Q: The target is a transposase IS200-like domain-containing protein from Planctomycetia.

Target sequence: MPQDVLATMVTTTSYGTWLPGDLRGYVEDKRILPHEPRLLQYSKQLLSRTPVFFDADEQSQLFEALIAAGDEFGYVVTDVSVDTWHLHWICAHGFDAVATMIGRLKNRMRQRLARGRIWTAGYCHRCLFTDAEIDIARAYILRHHGCRWVAGRCPPAKPGAEGRTR

Starting minibinder sequence: NKNEAKLFALNFDIQEAFDDDMDEVLKAIANGELKNVKEVYKYFKKLFKKFEKKIEELEKKYAK

The two are predicted to dock like this:
């Protein structure tokens, strides 16, 4: 059961924004997103909440807290992106349940920022069962402007941005 | 679990397209460019149509 999972990719979003759903269901059905009432309701939710956005310093603190918490709980966090309203990470979490790992890491990051509630309730995750799946998820994280780690290391500098993640 | 690598990659490309659109909406709200429900809703409708077209292109790219 958990023994077959090599790693898990996690997506979390800041409170008041959006938590991506499982788009596989949407694509498989080839259905247009539901009617105007759902879009209108979502538009109302975005404007009715006070969304949490992370500035550059907070993004660095979140990254540092995530890595430190991984070390604390014995998780091997290998790939990370941090943006103004969402984070992605890949980690190997041994025999701990995915929900336990995510809850622990989210809580340490929340504690580090000390801003009260910063996360949308819940999470999205994808268990990774093969090296090929890890490579695909890693490539996705690498494409993020907020990419901080790939394979446990700072990624190569983008063109014109030498040493930006040293 | 079969052909899952292609489906897996397709799902990430779809999520990336959606995330790009959402990032634009959130920035526009934060910058004061979209100030009310009607403006946000109109913007979503436009992005949703673009998203549907992108999904069709991605499905063809990964079709068996």
């Amino acid at each position: 059961m958990p023994q077959d999972v090599l790693a898990t990719m996690v997506t979390t979003t800041s409170y008041g924004t959006w938590l991506p759903g499982d788009l596989r269901g949407y694509v498989e059905d080839k259905r247009i997103l539901p009617h105007e009432p759902r879009l209108l309701q979502y538009s109302k939710q975005l404007l009715s909440r006070t969304p949490v956005f992370f500035d550059a310093d907070e993004q660095s603190q979140l990254f540092e807290a995530l890595i430190a918490a991984g070390d604390e709980f014995g998780y091997v966090v290998t790939d990370v992106s941090v943006d103004t309203w969402h984070l992605h990470w890949i980690c190997a979490h041994g025999f701990d349940a995915v929900a336990t790992m995510i809850g622990r890491l989210k809580n340490r990051m929340r504690q580090r920022l000390a801003r009260g509630r910063i996360w949308t309730a819940g999470y999205c995750h994808r268990c990774l069962f093969t090296d090929a799946e890890i490579d695909i998820a890693r490539a996705y994280i690498l494409r993020h402007h907020g990419c901080r780690w790939v394979a446990g290391r700072c990624p190569p500098a983008k063109p014109g941005a030498e040493g930006r993640t040293r | 679990n079969k052909n899952e690598a292609k489906l897996f990659a397709l799902n990430f490309d779809i999520q990336e397209a959606f995330d790009d659109d959402m990032d634009e909406v959130l920035k526009a709200i934060a910058n004061g460019e979209l100030k009310n429900v009607k403006e946000v809703y109109k913007y979503f409708k436009k992005l949703f149509k673009k998203f549907e077209k992108k999904i069709e292109e991605l499905e063809k790219k990964y079709a068996k």

A: Every structure described here, and every gain, loss or lack of change, is computed rather than measured.

Q: What happens with tyrosine in place of the binder's Phe12 and tryptophan in place of Phe44?

A: The pair is predicted to be deleterious. Neither design has a reliable binding pose, so contacts cannot explain why. The starting design remains the template.

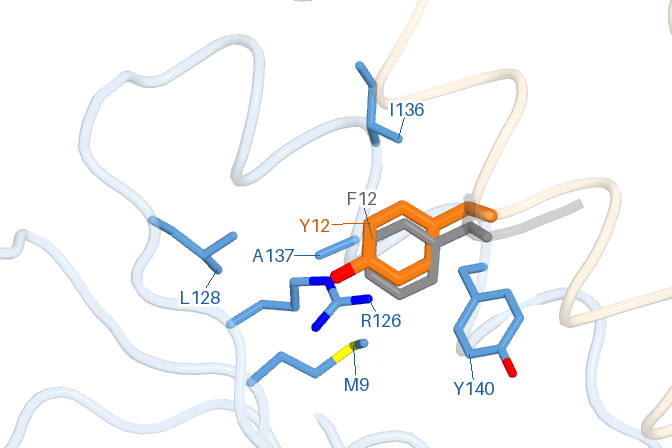
Tyrosine in place of Phe12 near target Met9, Ile136 and Tyr140, with the old side chain gray, the new one orange and target residues blue. Only one of the repeated predictions is pictured each time, with dashes for its possible hydrogen bonds; the text counts only contacts that most of the models share.

Q: And serine in place of Glu52?

A: This is predicted to be neutral. The binder's placement stays uncertain, and the change is not kept.

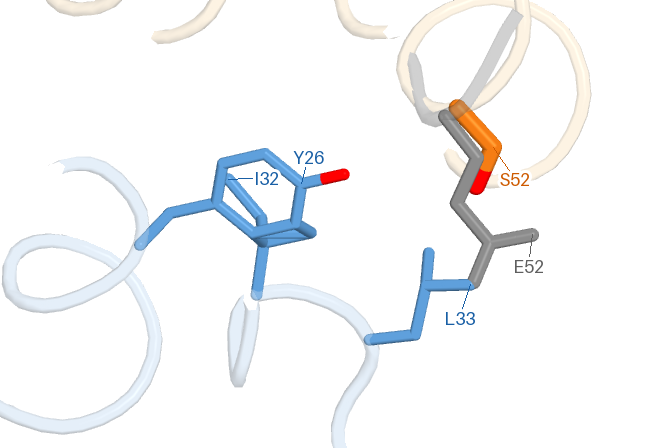
Serine in place of Glu52, with target Tyr26, Ile32 and Leu33.

Q: What about phenylalanine in place of Asp19?

A: It is predicted to boost binding. A well-defined pose emerges, with the new ring, on the first helix, against target Thr11, Pro20, Trp85, His86 and His88. This ring-rich pocket probably suits an aromatic group better than a carboxylate, which is costly to bury. This mutant becomes the template.

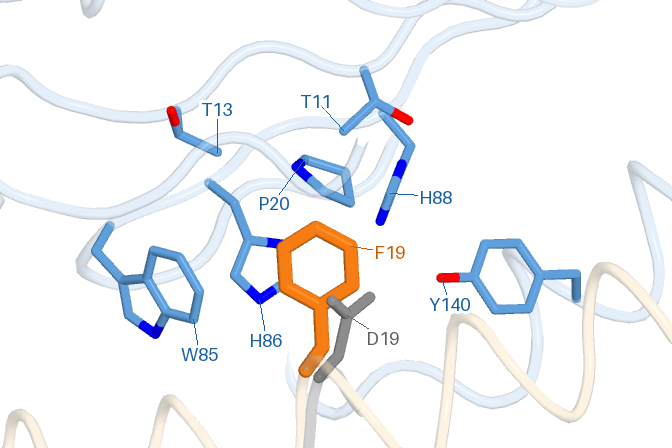
Phenylalanine in place of Asp19, with target Pro20, Trp85, His86 and His88.

Q: How does methionine in place of Phe12 fare, with tyrosine in place of Phe48?

A: Predicted binding is much weaker, and the pose becomes uncertain. In the template, Phe12 rests on target Met9, Ile136, Ala137 and Tyr140, and Phe48 on target Leu33, Pro34 and Leu39. A flexible chain or an added hydroxyl could disturb these largely nonpolar patches, but the effects cannot be separated.

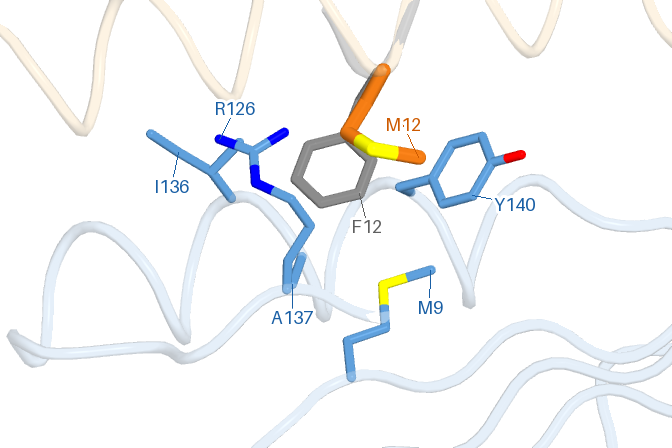
Methionine in place of Phe12, overlaid on the template pose near target Met9, Ile136 and Tyr140.

Q: And tyrosine in place of Phe51?

A: That is predicted to be strongly deleterious. Phe51, on the second helix, lies against target Leu33, whereas the mutant has no dependable pose. The hydroxyl may be poorly tolerated beside leucine.

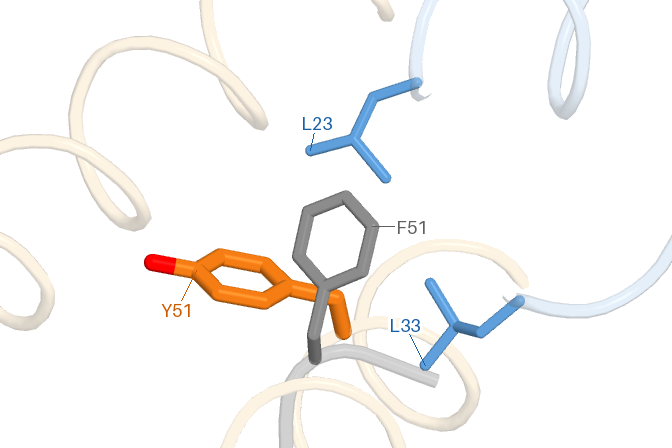
Tyrosine in place of Phe51, overlaid on the template pose near target Leu23 and Leu33.

Q: What does phenylalanine in place of Ala5 do?

A: It is predicted to diminish binding sharply. Ala5 only grazes target Ile136, and the mutant cannot be placed reliably. The ring may not fit, though such slight contact explains little.

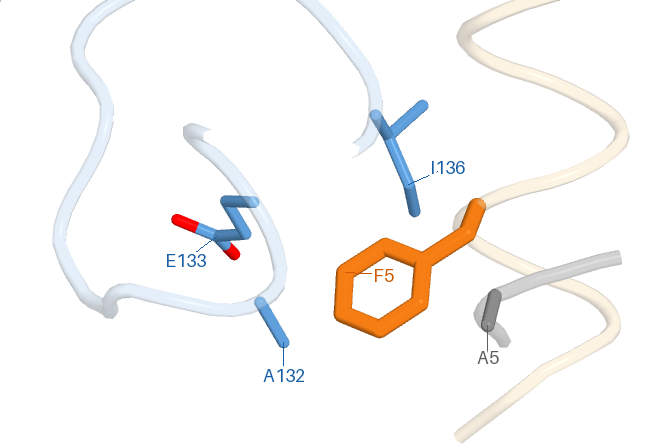
Phenylalanine in place of Ala5, with target Ala132, Glu133 and Ile136.

Q: How about proline in place of Asp13?

A: Predicted binding is far weaker, with no clear pose. Asp13 forms a salt bridge with target Arg143. Proline removes that charge and, lacking a backbone amide hydrogen, probably disrupts the first helix too.

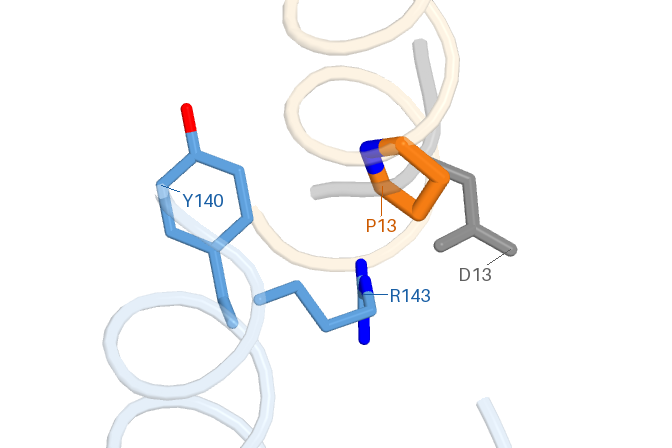
Proline in place of Asp13, overlaid on the template pose near target Tyr140 and Arg143.

Q: And methionine in place of Ile14?

A: This is predicted to be highly deleterious. Ile14 touches target Val27, while the mutant's position is unresolved. Both side chains are hydrophobic, so shape may matter, but this contact hardly accounts for so large a loss.

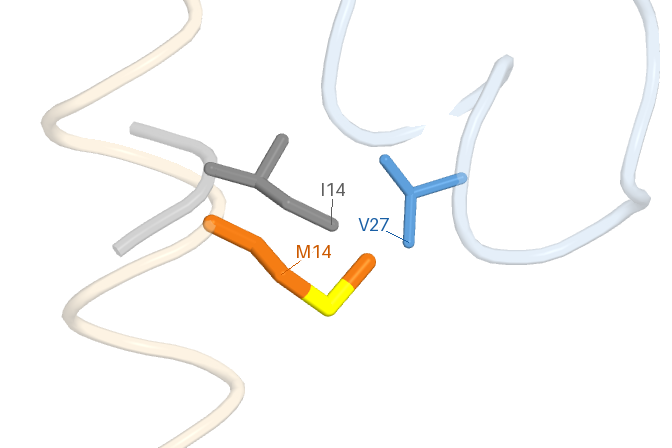
Methionine in place of Ile14, overlaid on the template pose near target Val27.

Q: What comes of glutamate in place of Phe8 and asparagine in place of Tyr41?

A: Together they are predicted to diminish binding greatly, leaving no trustworthy pose. Phe8 sits against target Arg126, Leu128, Glu133 and Ile136. Tyr41 packs with target Leu39 and Leu40, hydrogen-bonds to target Glu36 and makes a backbone hydrogen bond with target Ser43. Both changes remove hydrophobic surface, and either could be responsible.

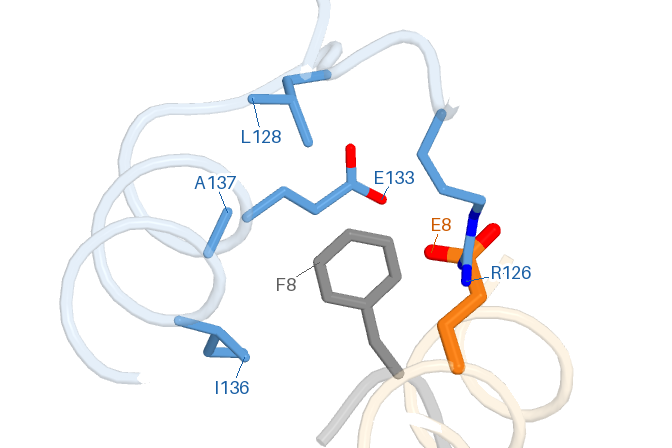
Glutamate in place of Phe8, overlaid on the template pose near target Arg126, Glu133 and Ile136.

Q: What about leucine in place of Tyr41, alone?

A: Predicted binding is much weaker, and the pose is again uncertain. Leucine is hydrophobic, but it cannot hydrogen-bond to target Glu36 and may cover target Leu39 and Leu40 less well than a ring.

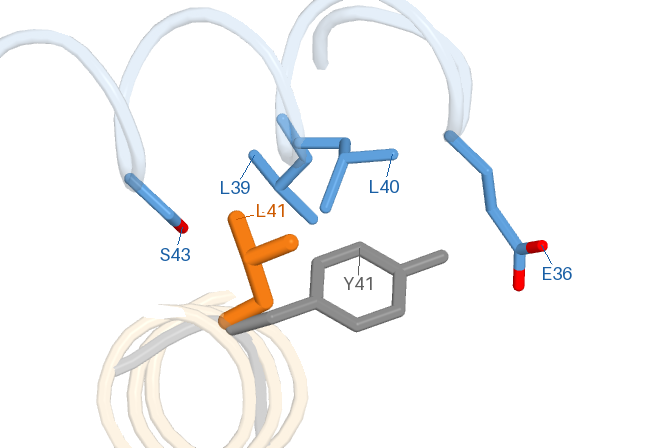
Leucine in place of Tyr41, overlaid on the template pose near target Glu36, Leu39 and Leu40.

Q: And glutamine in place of Glu16?

A: The change is predicted to be neutral. Glutamine keeps the contact with target Tyr140 but gives up a salt bridge to target Arg143. That bridge seems dispensable, perhaps because the binder's Asp13 pairs with the same arginine. The template stays as it is.

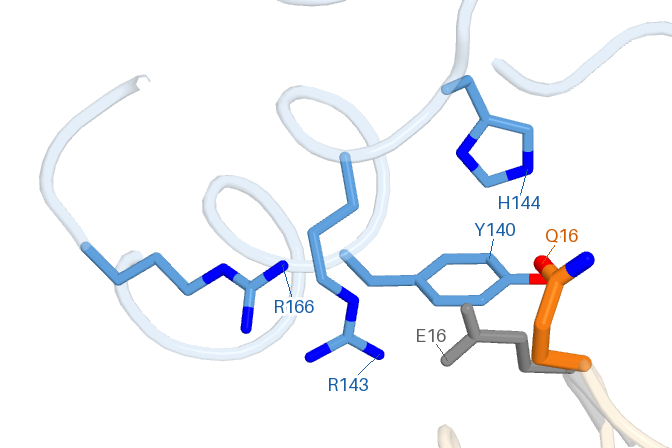
Glutamine in place of Glu16, with target Tyr140 and Arg143.

Q: How does leucine in place of Phe8 do?

A: It is predicted to be beneficial, and is carried forward. Leucine still meets target Arg126, Glu133 and Ile136, though it no longer reaches target Leu128. A smaller hydrophobic group may fit more comfortably, but the contacts show no obvious gain.

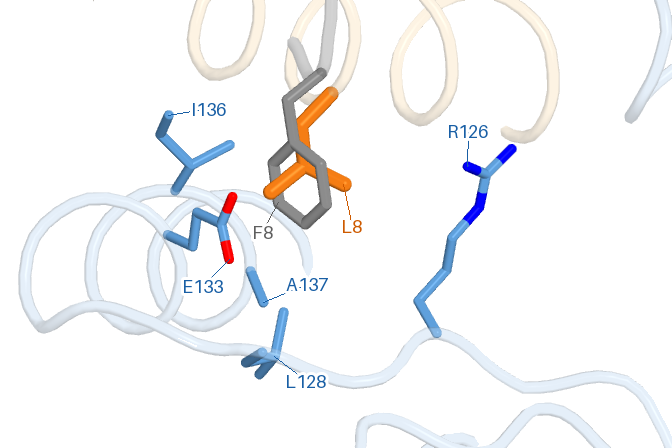
Leucine in place of Phe8, with target Arg126, Leu128, Glu133 and Ile136.

Q: What about glutamate in place of Gln15, with valine in place of Glu52?

A: Predicted binding is stronger, and both changes enter the template. Glu15 retains glutamine's hydrogen bonds to target Thr11 and Tyr140, packs more widely, and adds a salt bridge with target Arg126. Position 52 trades contact with target Leu33 for a light brush against target Ile32. The new charge pair is a plausible cause, though neither change is tested alone.

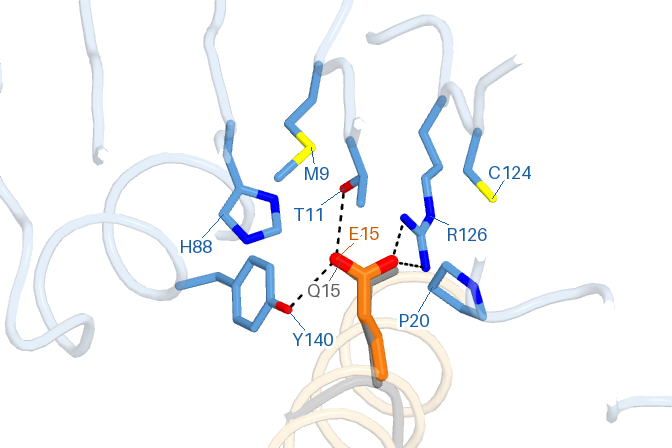
Glutamate in place of Gln15, with target Thr11, Arg126 and Tyr140.

Q: And tyrosine in place of Asp13, with leucine in place of Phe44?

A: This mutant is predicted to be severely deleterious and has no settled pose. It removes the aspartate that pairs with target Arg143 and the ring that lies against target Trp18, Tyr42 and Ser43. Either loss could matter.

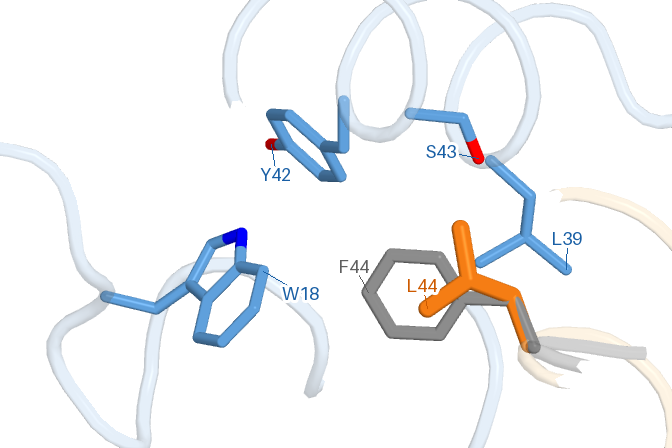
Leucine in place of Phe44, overlaid on the template pose near target Trp18, Tyr42 and Ser43.

Q: What does leucine in place of Tyr41 do on the current template?

A: It is again predicted to diminish binding greatly, leaving the pose unclear. Here Tyr41 contacts target Leu39 and Leu40 without the earlier hydrogen bonds, so lost ring packing better explains both results.

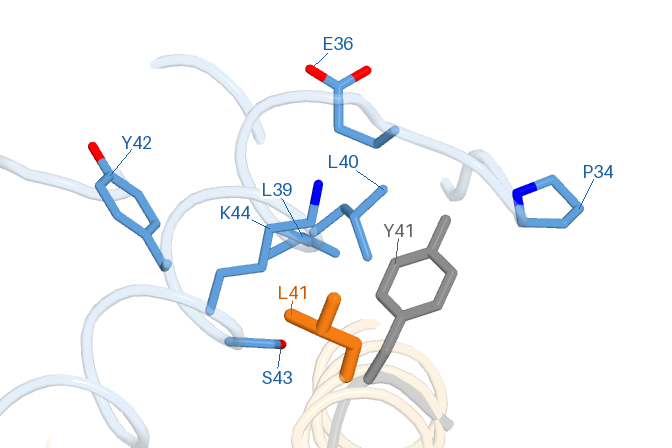
Leucine in place of Tyr41, overlaid on the template pose near target Leu39, Leu40 and Ser43.

Q: How about tyrosine in place of Leu26 and isoleucine in place of Phe48?

A: The combination is predicted to boost binding and becomes the template. Like leucine, the binder's Tyr26 touches target Thr17, Phe53 and Trp85. It also reaches target Tyr42 and Leu46, and hydrogen-bonds to that tyrosine and the backbone of target Trp18. Position 48 keeps target Leu39 while exchanging target Tyr26 and Val27 for Leu23 and Ile32. A ring with a satisfied hydroxyl plausibly helps, but the credit cannot be divided.

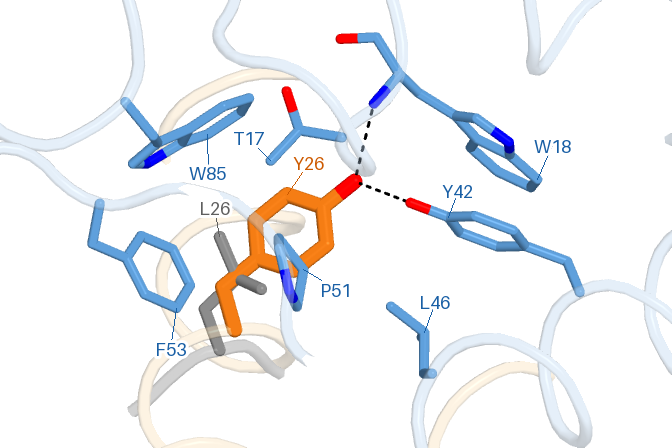
Tyrosine in place of Leu26, with target Trp18, Tyr42, Phe53 and Trp85.

Q: And tyrosine in place of Phe51 on this template?

A: Predicted binding is weaker, so the change is dropped. Either ring contacts target Leu23, but the hydroxyl gains no partner, and the binder's Asn11 loses its hydrogen bond to target Arg126. As before, a nonpolar neighbor seems to favor phenylalanine.

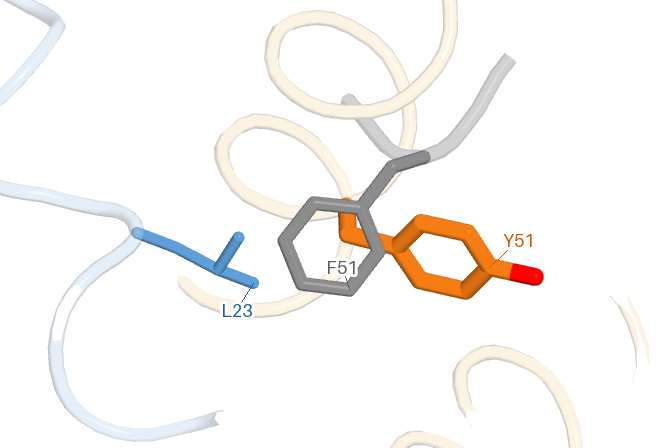
Tyrosine in place of Phe51, with target Leu23.

Q: Which design is best overall?

A: The one carrying Leu8, Glu15, Phe19, Tyr26, Ile48 and Val52. Its predicted binding is far stronger than the starting design's, and its interface is modelled with confidence.

Its sequence: NKNEAKLLALNFDIEEAFFDDMDEVYKAIANGELKNVKEVYKYFKKLIKKFVKKIEELEKKYAK

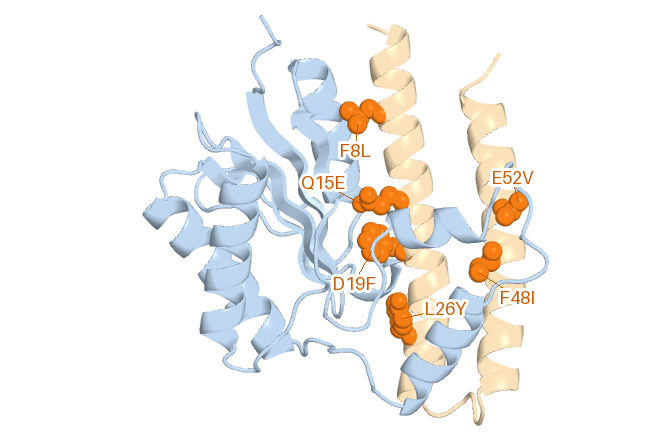
The final complex, with the target pale blue, the binder pale orange and side chains that differ from the start as orange spheres.

Q: What does this target want from a binder?

A: On the first helix, the predictions favor phenylalanine at 19, in the pocket by target Pro20, Trp85 and His88, and leucine at 8, against target Ile136. Phe12 covers the neighboring hydrophobic patch. Acidic residues at 13 and 15 complement target Arg143 and Arg126, while the charge at 16 seems optional. Tyrosine at 26 supplies both packing and hydrogen bonds, though it and Glu15 are favored only as parts of paired changes.

On the second helix, the predictions favor tyrosine at 41 and phenylalanine at 51, both against target leucines, with Phe44 and Ile48 extending the hydrophobic face. They argue against aspartate at binder position 19, a bulky ring at 5, proline at 13, methionine at 14, leucine at 41 and an added hydroxyl at 51.